Nanobody design against the putative nucleosome assembly protein C36B7.08c

The target, from Schizosaccharomyces, possibly one domain of the protein: MEAAQAFENLANLEQEFGKAEIEILKKQNELFQPLFEQRRDILKTINNFWVVVLEAAGDEISQYITPEDSVLLEKLENIYVERFNEKEPRDVRISLTFQPNEYLQDDNLTLVKEVRIKEEKAKDDEGLEKKITKYTSQPVDIHWKPGKSLFRKNKKLPPNFFDYFQWTGEEEDDDFDGATLTIFLAEDLFPNAVKYFTEAMTEEASDEDESVDLEEDEEEEDEEDEEGDEEKQEPPSKKSKKSN

The starting nanobody: QVQLVESGGGSVQAGGSLRLSCAASGYISSIFTMGWFRQAPGKEREGVAALRISSGSTYYADSVKGRFTVSLDNAKNTVYLQMNSLKPEDTALYYCAANTRFSRHYLKPKRYNYWGQGTQVTVSA

In silico complex, binder last:
């Protein structure tokens, strides 16, 4: 009937919207890559930039961070997200680089999590074949110092931030939502890092009426936070951020 | 949930010393930071000292650096504030606080979600 044909036509059109979205992402990755490389160089001059960003990200990150995780995360020097696959622009490589610390061996201060799109065929409740898209990865071989592993000791414990590096997306009883974390890091945190940092600095300034030093020196840090540049251009096509 | 109990307040003359204690109980494995805060009459609550539980790192307000020392006894789940060379300006109600969220703002009261009842410190000229 006429209605049945219209819904078939809408389904076909949805496929074409999907193809268009992929082409848009390919162009975005091409244009943004050199800009993110320049940003990386600038951000190296800002002490503690990425740990401030992680703190400002709120529950999307803090739900995973334990008190002990936070000790290692304070040594975080850089987060970088690379879109490395021209044919599948949703594939990402997320790199975390740390200063020398008490947890990681010196030959393993950069942790690299590569996450790839995998399409699988499944059947719906009516037995019809459909494609399911999921994010998959491989376990990262982390060289922990003796007795310093932050991986949870068994699967009965809740996952913590560093368990992300063991997540694969291919286990049916996996209690770690690595796909959601990957998307947040790659599509929100990384592109909007300056916004998160600026919001944290604004919140700190509103507390200046206290009579004590607001930015206390750490034993290992002898630095003043500089205010970063305001209002770096956000990537086009991103959803609006409401981190206030 | 975390419970905090302070003790050790009192009156001393300028130049004297006091040691405050804060015993923590409950879900203490969730604590990122323990802090000491103070509030003098008519003033806002201000951060004095803080200690990160997992690393042992310590932080101090400029007004107390070199005079106050914060320390932890893990076996007793107790944080101490050793206050030396006390001045009349140190007179205040002192609070112990705990933060169970990831935060790098160690001396800001609004970042702490558990508080003790407070213990009075009075320093005479």
């Amino acid at each position: 009937m006429e209605a049945a044909q219209a819904f078939e036509n809408l389904a076909n059109l949805e496929q074409e919207f999907g193809k268009a979205e992929i082409e848009i992402l390919k162009k975005q990755n091409e244009l943004f890559q050199p800009l993110f490389e320049q940003r990386r160089d600038i951000l190296k001059t800002i002490n503690n930039f990425w740990v401030v960003v992680l703190e400002a990200a709120g529950d999307e990150i803090s739900q995973y961070i334990t008190p002990e995780d936070s000790v290692l995360l304070e040594k975080l020097e850089n987060i970088y997200v690379e879109r490395f696959n021209e044919k599948e622009p949703r594939d990402v490589r997320i790199s975390l680089t740390f200063q020398p610390n008490e947890y990681l061996q010196d030959d393993n201060l950069t942790l690299v999590k590569e996450v790839r799109i995998k399409e699988e065929k499944a059947k719906d409740d009516e037995g019809l074949e459909k494609k399911i898209t999921k994010y998959t990865s491989q376990p990262v071989d982390i060289h922990w110092k003796p007795g310093k592993s932050l991986f949870r000791k068994n699967k009965k414990l809740p996952p913590n931030f560093f368990d992300y590096f063991q997540w694969t997306g291919e286990e049916e009883d996996d209690d770690f939502d690595g796909a959601t974390l990957t998307i947040f890091l790659a599509e929100d945190l990384f592109p909007n890092a300056v916004k998160y940092f600026t919001e944290a600095m604004t919140e700190e300034a509103s507390d200046e009426d206290e009579s004590v030093d607001l930015e206390e020196d750490e034993e290992e840090e002898d630095e003043e936070d500089e205010e970063g540049d305001e209002e770096k251009q956000e990537p086009p096509s991103k959803k609006s951020k409401k981190s206030n | 949930q975390v419970q905090l109990v302070e003790s050790g307040g009192g009156s001393v003359q300028a130049g004297g010393s006091l040691r405050l204690s804060c015993a923590a109980s409950g879900y203490i494995s969730s604590i990122f930071t323990m802090g000491w805060f103070r509030q003098a009459p008519g003033k806002e609550r201000e951060g004095v000292a803080a200690l990160r539980i997992s690393s042992g790192s310590t932080y101090y307000a400029d007004s107390v650096k070199g005079r106050f020392t914060v320390s932890l006894d893990n076996a007793k789940n107790t944080v101490y504030l050793q206050m030396n060379s006390l001045k009349p300006e140190d007179t205040a109600l002192y609070y112990c606080a705990a933060n169970t969220r990831f935060s790098r703002h160690y001396l800001k009261p609004k970042r702490y979600n558990y508080w003790g009842q407070g213990t009075q410190v009075t320093v005479s000229a």

The site is a largely helical stretch of the target running from V51 to E74, with I65 and T66 in a loop. It mixes nonpolar residues with acidic ones, and an acidic helical segment around E203 to E210 adds to it. Numbering is sequential along each chain and follows no antibody scheme. All structures and binding outcomes here are computed predictions, with no affinity measurements behind them. Each trial modifies the working design, the best so far, and is compared with it.

Trial 1 makes two changes in the binder's CDR3, F102→W and R111→H. F102 rests against target L54, E55, I65 and S70, and R111 forms a salt bridge with target E203. With these changes, the predicted affinity rises, and the variant becomes the working design. W102 keeps the old contacts, reaches target V51, L73 and E74, and hydrogen bonds to E74. H111 only grazes target D207, and the pose shifts, costing the binder's S103 hydrogen bond to E55 and its R104 salt bridge to E74. The larger ring, with its NH donor, probably outweighs these losses, though neither change is tested alone.

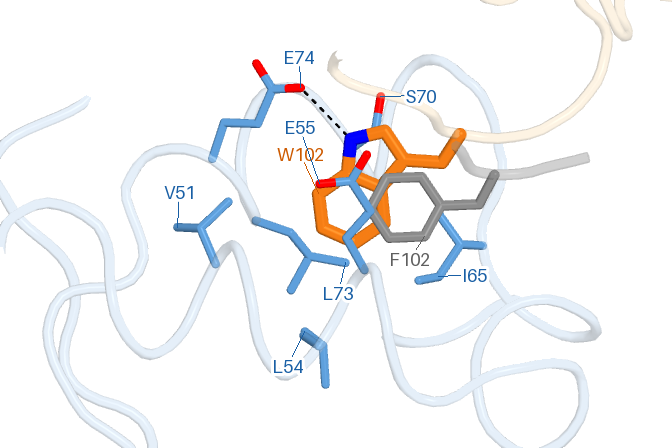
F102→W, with the old side chain in gray, the new one in orange, and target V51, L54, E55, I65, S70, L73 and E74 in blue. Only one of the repeated predictions is pictured each time, with dashes for its possible hydrogen bonds; only those that persist from model to model count as bonds in the text.

Trial 2 combines S29→L in CDR1, S54→P in CDR2 and R104→T in CDR3. S29 brushes target P67, and S54 lies against target E68. R104 contacts target V51, E55 and E74, with a backbone hydrogen bond to E55. Our model suggests that the set has little effect on recognition, so the working design stays. L29 remains peripheral, while P54 adds target P67 and V71. T104 loses V51 but keeps E74 and the backbone bond, and both it and binder S103 gain hydrogen bonds to E55. Gains and losses may cancel.

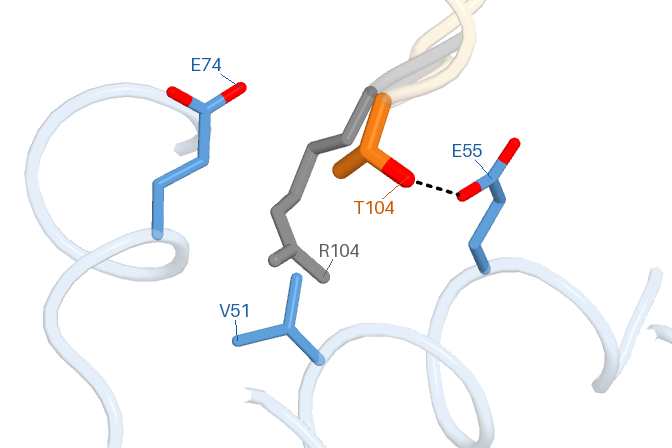
R104→T near target V51, E55 and E74, with the old binder laid onto the new pose.

Trial 3 tries I31→L, W102→F and R104→K. In the binder, I31 hardly reaches target P67, W102 spans the patch from target V51 to E74, and R104 sits against V51, E55 and E74. For this variant, the interface is predicted to bind far worse, and it is set aside. No reliable pose emerges, so there are no new contacts to read. Altering two central CDR3 residues is a plausible cause, but the blame cannot be divided.

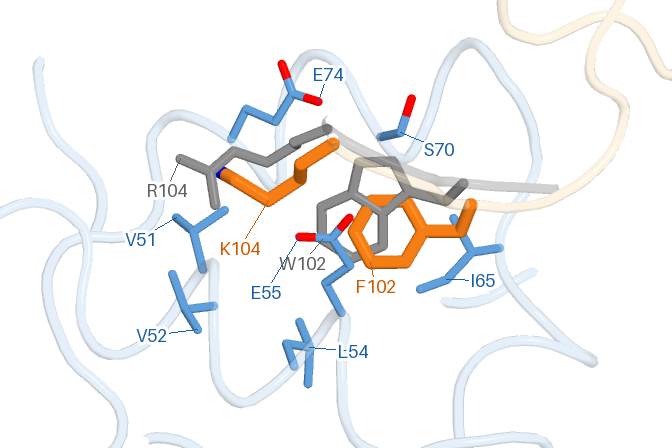
W102→F and R104→K near target V51, L54, E55, I65 and E74, with the variant laid onto the earlier design's pose.

Trial 4 makes R104→K alone, replacing the arginine that lies against target V51, E55 and E74. With this change, the computed affinity falls sharply, and R104 is retained. In a shifted pose, K104 keeps only the backbone hydrogen bond to E55. Positive charge alone is evidently not enough. Arginine and the earlier threonine both make further contacts with E55 and E74, which may be what matters here.

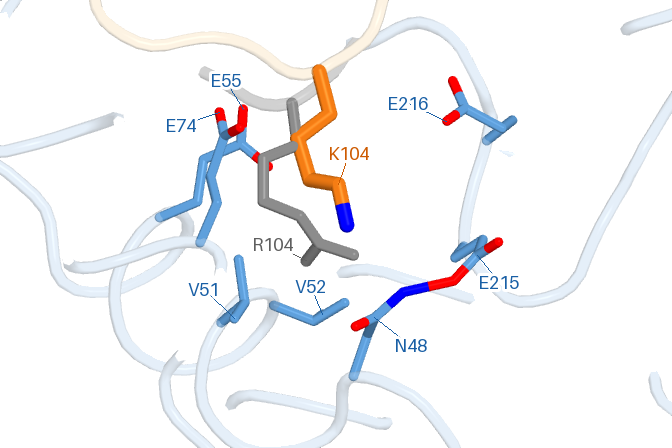
R104→K, with target N48, V51, V52, E55 and E74 among the residues drawn.

Trial 5 tests K110→R in CDR3, where the lysine leans on target D207 and forms a salt bridge with it. Our model suggests that recognition is essentially unaffected, and the lysine stays. R110 keeps the D207 contacts and also bridges to target E203. The extra ion pair brings no evident benefit, perhaps because surface salt bridges compete with water.

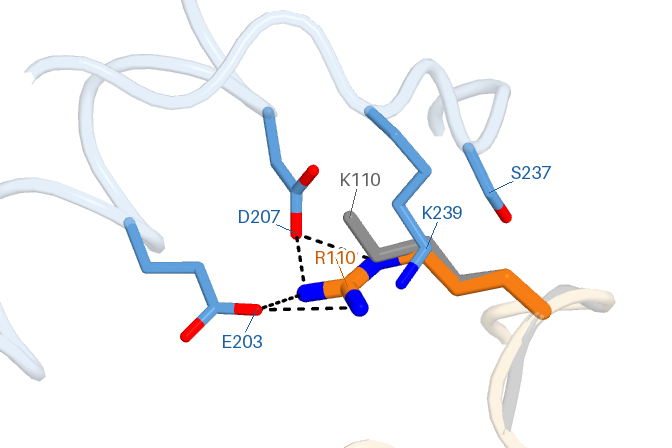
K110→R near target E203 and D207, with the old binder laid onto the new pose.

Trial 6 makes S54→A in CDR2, where the serine touches target E68. For the S54→A variant, the interface is predicted to bind better, and the change joins the working design. The pose shifts, and A54 rests on both P67 and E68 of the target. The serine had no hydrogen bond to the target to lose, and a methyl group probably suits the nonpolar proline ring better than a hydroxyl does.

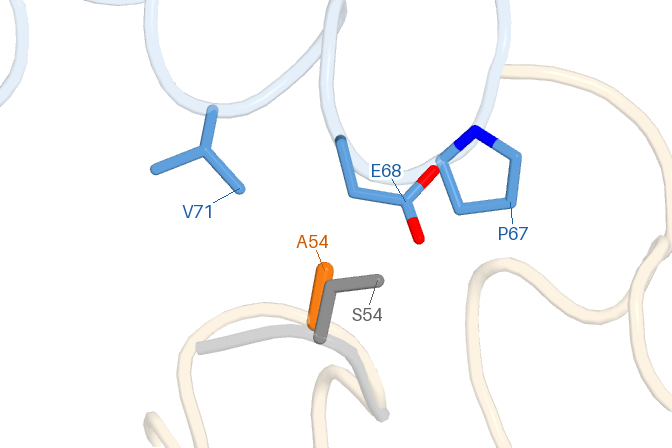
S54→A near target P67, E68 and V71, with the old binder laid onto the new pose.

Trial 7 brings together S30→L, F32→I and K110→R. In CDR1, S30 skims target P67, while F32 covers target I65, T66, P67 and S70. K110 now pairs with target E203 and D207. With these changes, the predicted affinity drops steeply, and none is kept. I32 holds only P67, L30 stays marginal, and R110 bridges to D207 alone. Since K110→R was neutral earlier, losing the broad aromatic face at 32 is the likeliest cause, though it is not isolated.

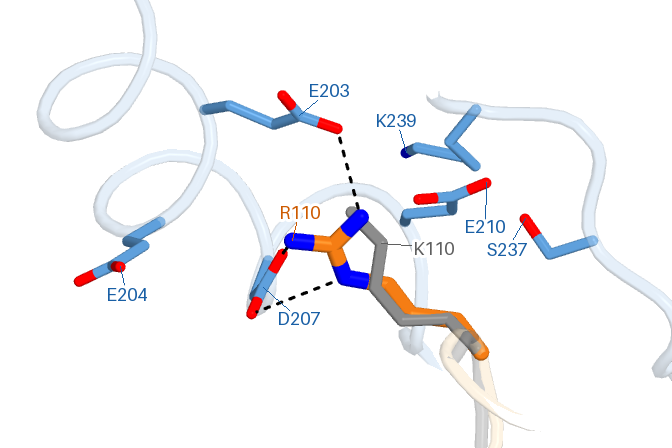
K110→R near target E203, E204, D207 and E210, with the old binder laid onto the new pose.

Trial 8 changes R52→S and S57→D in CDR2, and Y106→R in CDR3. R52 hydrogen bonds to target S70 and forms a salt bridge with target E74, S57 has no stable contact, and Y106 hydrogen bonds to E74. Our model suggests that the set enhances recognition, and all three changes are carried forward. The binder adopts a different pose, in which R106 makes the salt bridge to E74 and neither S52 nor D57 has a lasting contact. E74 may be better served by an arginine from CDR3, but the new pose and the combined changes leave the credit uncertain.

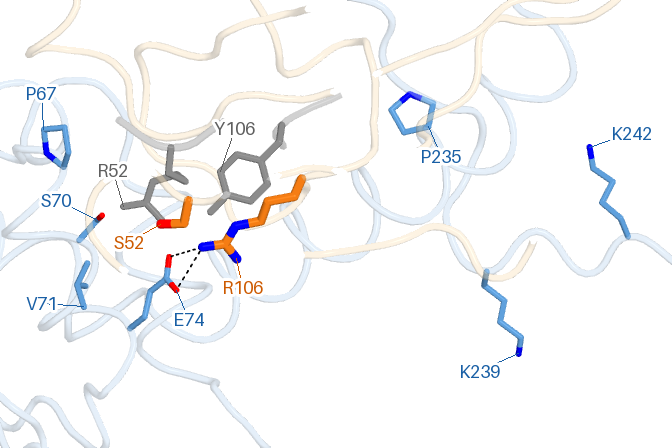
Y106→R and R52→S, with target P67, S70, V71 and E74 among the residues drawn.

Trial 9 tries F32→Y, R101→L and N113→D. F32 covers target I65, T66, P67 and S70, R101 in CDR3 forms a salt bridge with target D59, and N113 has no steady partner. For this variant, the modelled interface binds much worse, so the working design stands. Y32 hydrogen bonds to the backbone of I65 and keeps its other three neighbours, while L101 and D113 make no stable contact. As the pose shifts, binder R104 gains V51, but A54 leaves P67 and W102 stops packing on L73 and E74. The lost salt bridge, looser packing and added negative charge could all contribute.

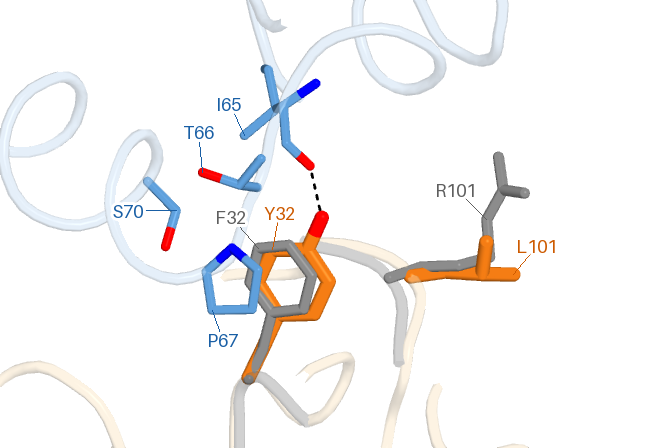
F32→Y and R101→L, shown with target I65, T66, P67 and S70 and the old binder laid onto the new pose.

Trial 10 combines I31→Y, A54→I and K110→S. I31 grazes target P67, A54 rests on P67 and E68, and K110 pairs with target D207. With these changes, the expected affinity falls, and they are dropped. Y31 stays peripheral and I54 adds target V71, but S110 only brushes target D207, E210 and P235. A short, neutral serine cannot replace the salt bridge, which is a likely reason for the decline.

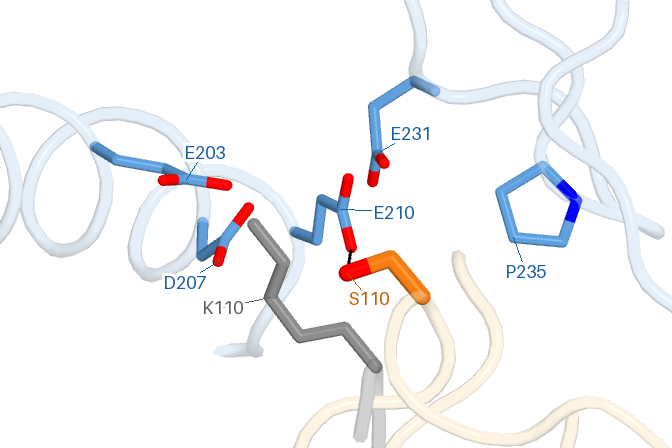
K110→S, with target E203, D207, E210, E231 and P235.

Trial 11 makes S30→H, S55→M and Y112→F. S30 is at the edge of target P67, S55 in CDR2 sits against target V71, and Y112 in CDR3 has no steady contact. Our model suggests that the set greatly hinders recognition, and it is not adopted. H30 and F112 contribute little contact, while M55 extends to target E74. Binder W102 loses its packing and hydrogen bond there. Binder R104 trades its salt bridge from E55 to E74 and gains V51, and binder K108 bonds to the backbone of D207. The long methionine may be crowding the tryptophan away from E74.

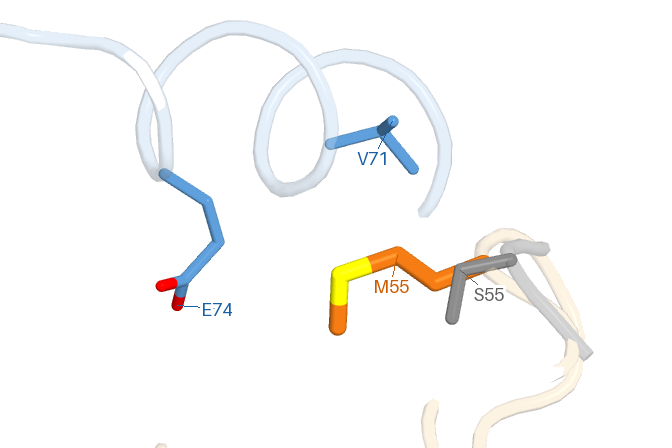
S55→M near target V71 and E74, with the old binder laid onto the new pose.

Trial 12 pairs W102→H with K110→H. W102 contacts target V51, L54, E55, I65, S70, L73 and E74, and K110 bridges to target D207. For this variant, the interface is predicted to bind far worse, and both original residues stay. The pose is different, with H102 touching only S70 and H110 hardly reaching D207. Histidine is smaller and more polar than tryptophan and mostly uncharged at neutral pH, so it probably supplies neither the packing nor the ion pair.

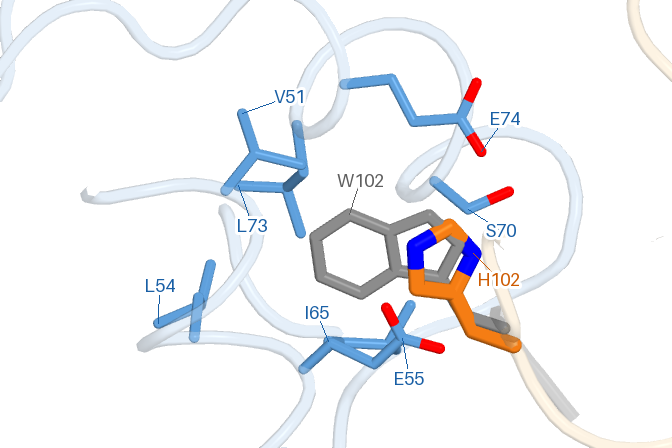
W102→H, with target V51, L54, E55, I65, S70, L73 and E74.

Trial 13 tests R106→Y and K108→E in CDR3. R106 forms a salt bridge with target E74, and K108 just reaches target E208. With this pair, the computed affinity falls, and the working design is unchanged. Y106 offers E74 a hydrogen bond in place of the ion pair, and E108 brings a negative charge close to target D207. Binder R104 gains V51 but loses its salt bridge to E55. Both changes reduce charge complementarity with an acidic surface, which probably explains the result.

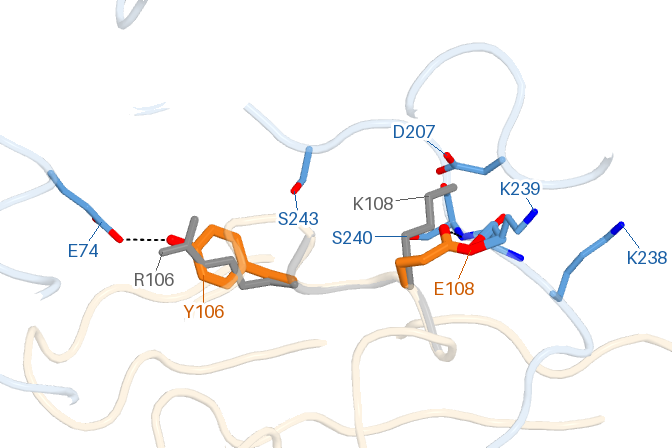
K108→E and R106→Y, with target E74 and D207 among the residues drawn and the old binder laid onto the new pose.

Trial 14 makes Y112→F and Y114→N at the end of CDR3, where neither tyrosine has a steady target contact. Our model suggests that recognition stays about the same, and the changes are not carried forward. The new residues also lack stable contacts, although a pose shift lets binder S103 hydrogen bond to target E55 and R104 touch V51. These positions seem tolerant, which also makes Y112→F an unlikely culprit in trial 11.

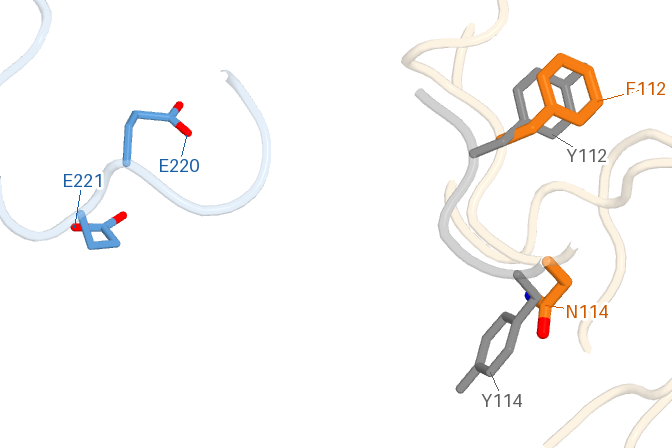
Y114→N and Y112→F, with target E220 and E221.

The best design overall comes from trial 8 and carries R52→S, S54→A, S57→D, F102→W, Y106→R and R111→H. It is predicted to bind far better than the starting nanobody, with a confidently modelled interface in which H111 hydrogen bonds to target D207.

Its sequence: QVQLVESGGGSVQAGGSLRLSCAASGYISSIFTMGWFRQAPGKEREGVAALSIASGDTYYADSVKGRFTVSLDNAKNTVYLQMNSLKPEDTALYYCAANTRWSRHRLKPKHYNYWGQGTQVTVSA

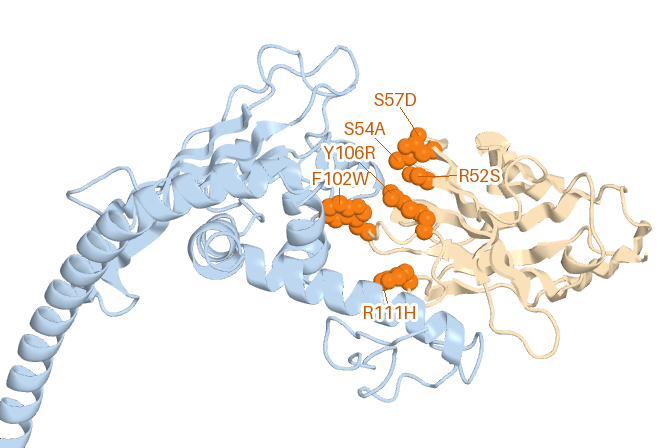
The final complex, with the target in pale blue, the binder in pale orange and the side chains that differ from the start as orange spheres.

For this target, the predictions favor aromatic packing bordered by positive charge. Binder position 102 does best with tryptophan, covering target V51, L54, I65 and L73 and hydrogen bonding to E74. Phenylalanine at 32 covers the target's I65 to P67 and S70. In CDR2, alanine at 54 suits target P67, and a small serine at 55 meets V71. Around these, the favored design pairs R101 with target D59, R104 with E55, R106 with E74, and K110 with D207, where arginine also serves.

The clearest thing to avoid is lysine at binder position 104. The predictions also disfavor variants that shrink the aromatic residues at 32 or 102, put methionine at 55, remove the charge at 101, 106 or 110, or place an acid at 108 near target D207. Those warnings come from combined changes, so each is less certain individually.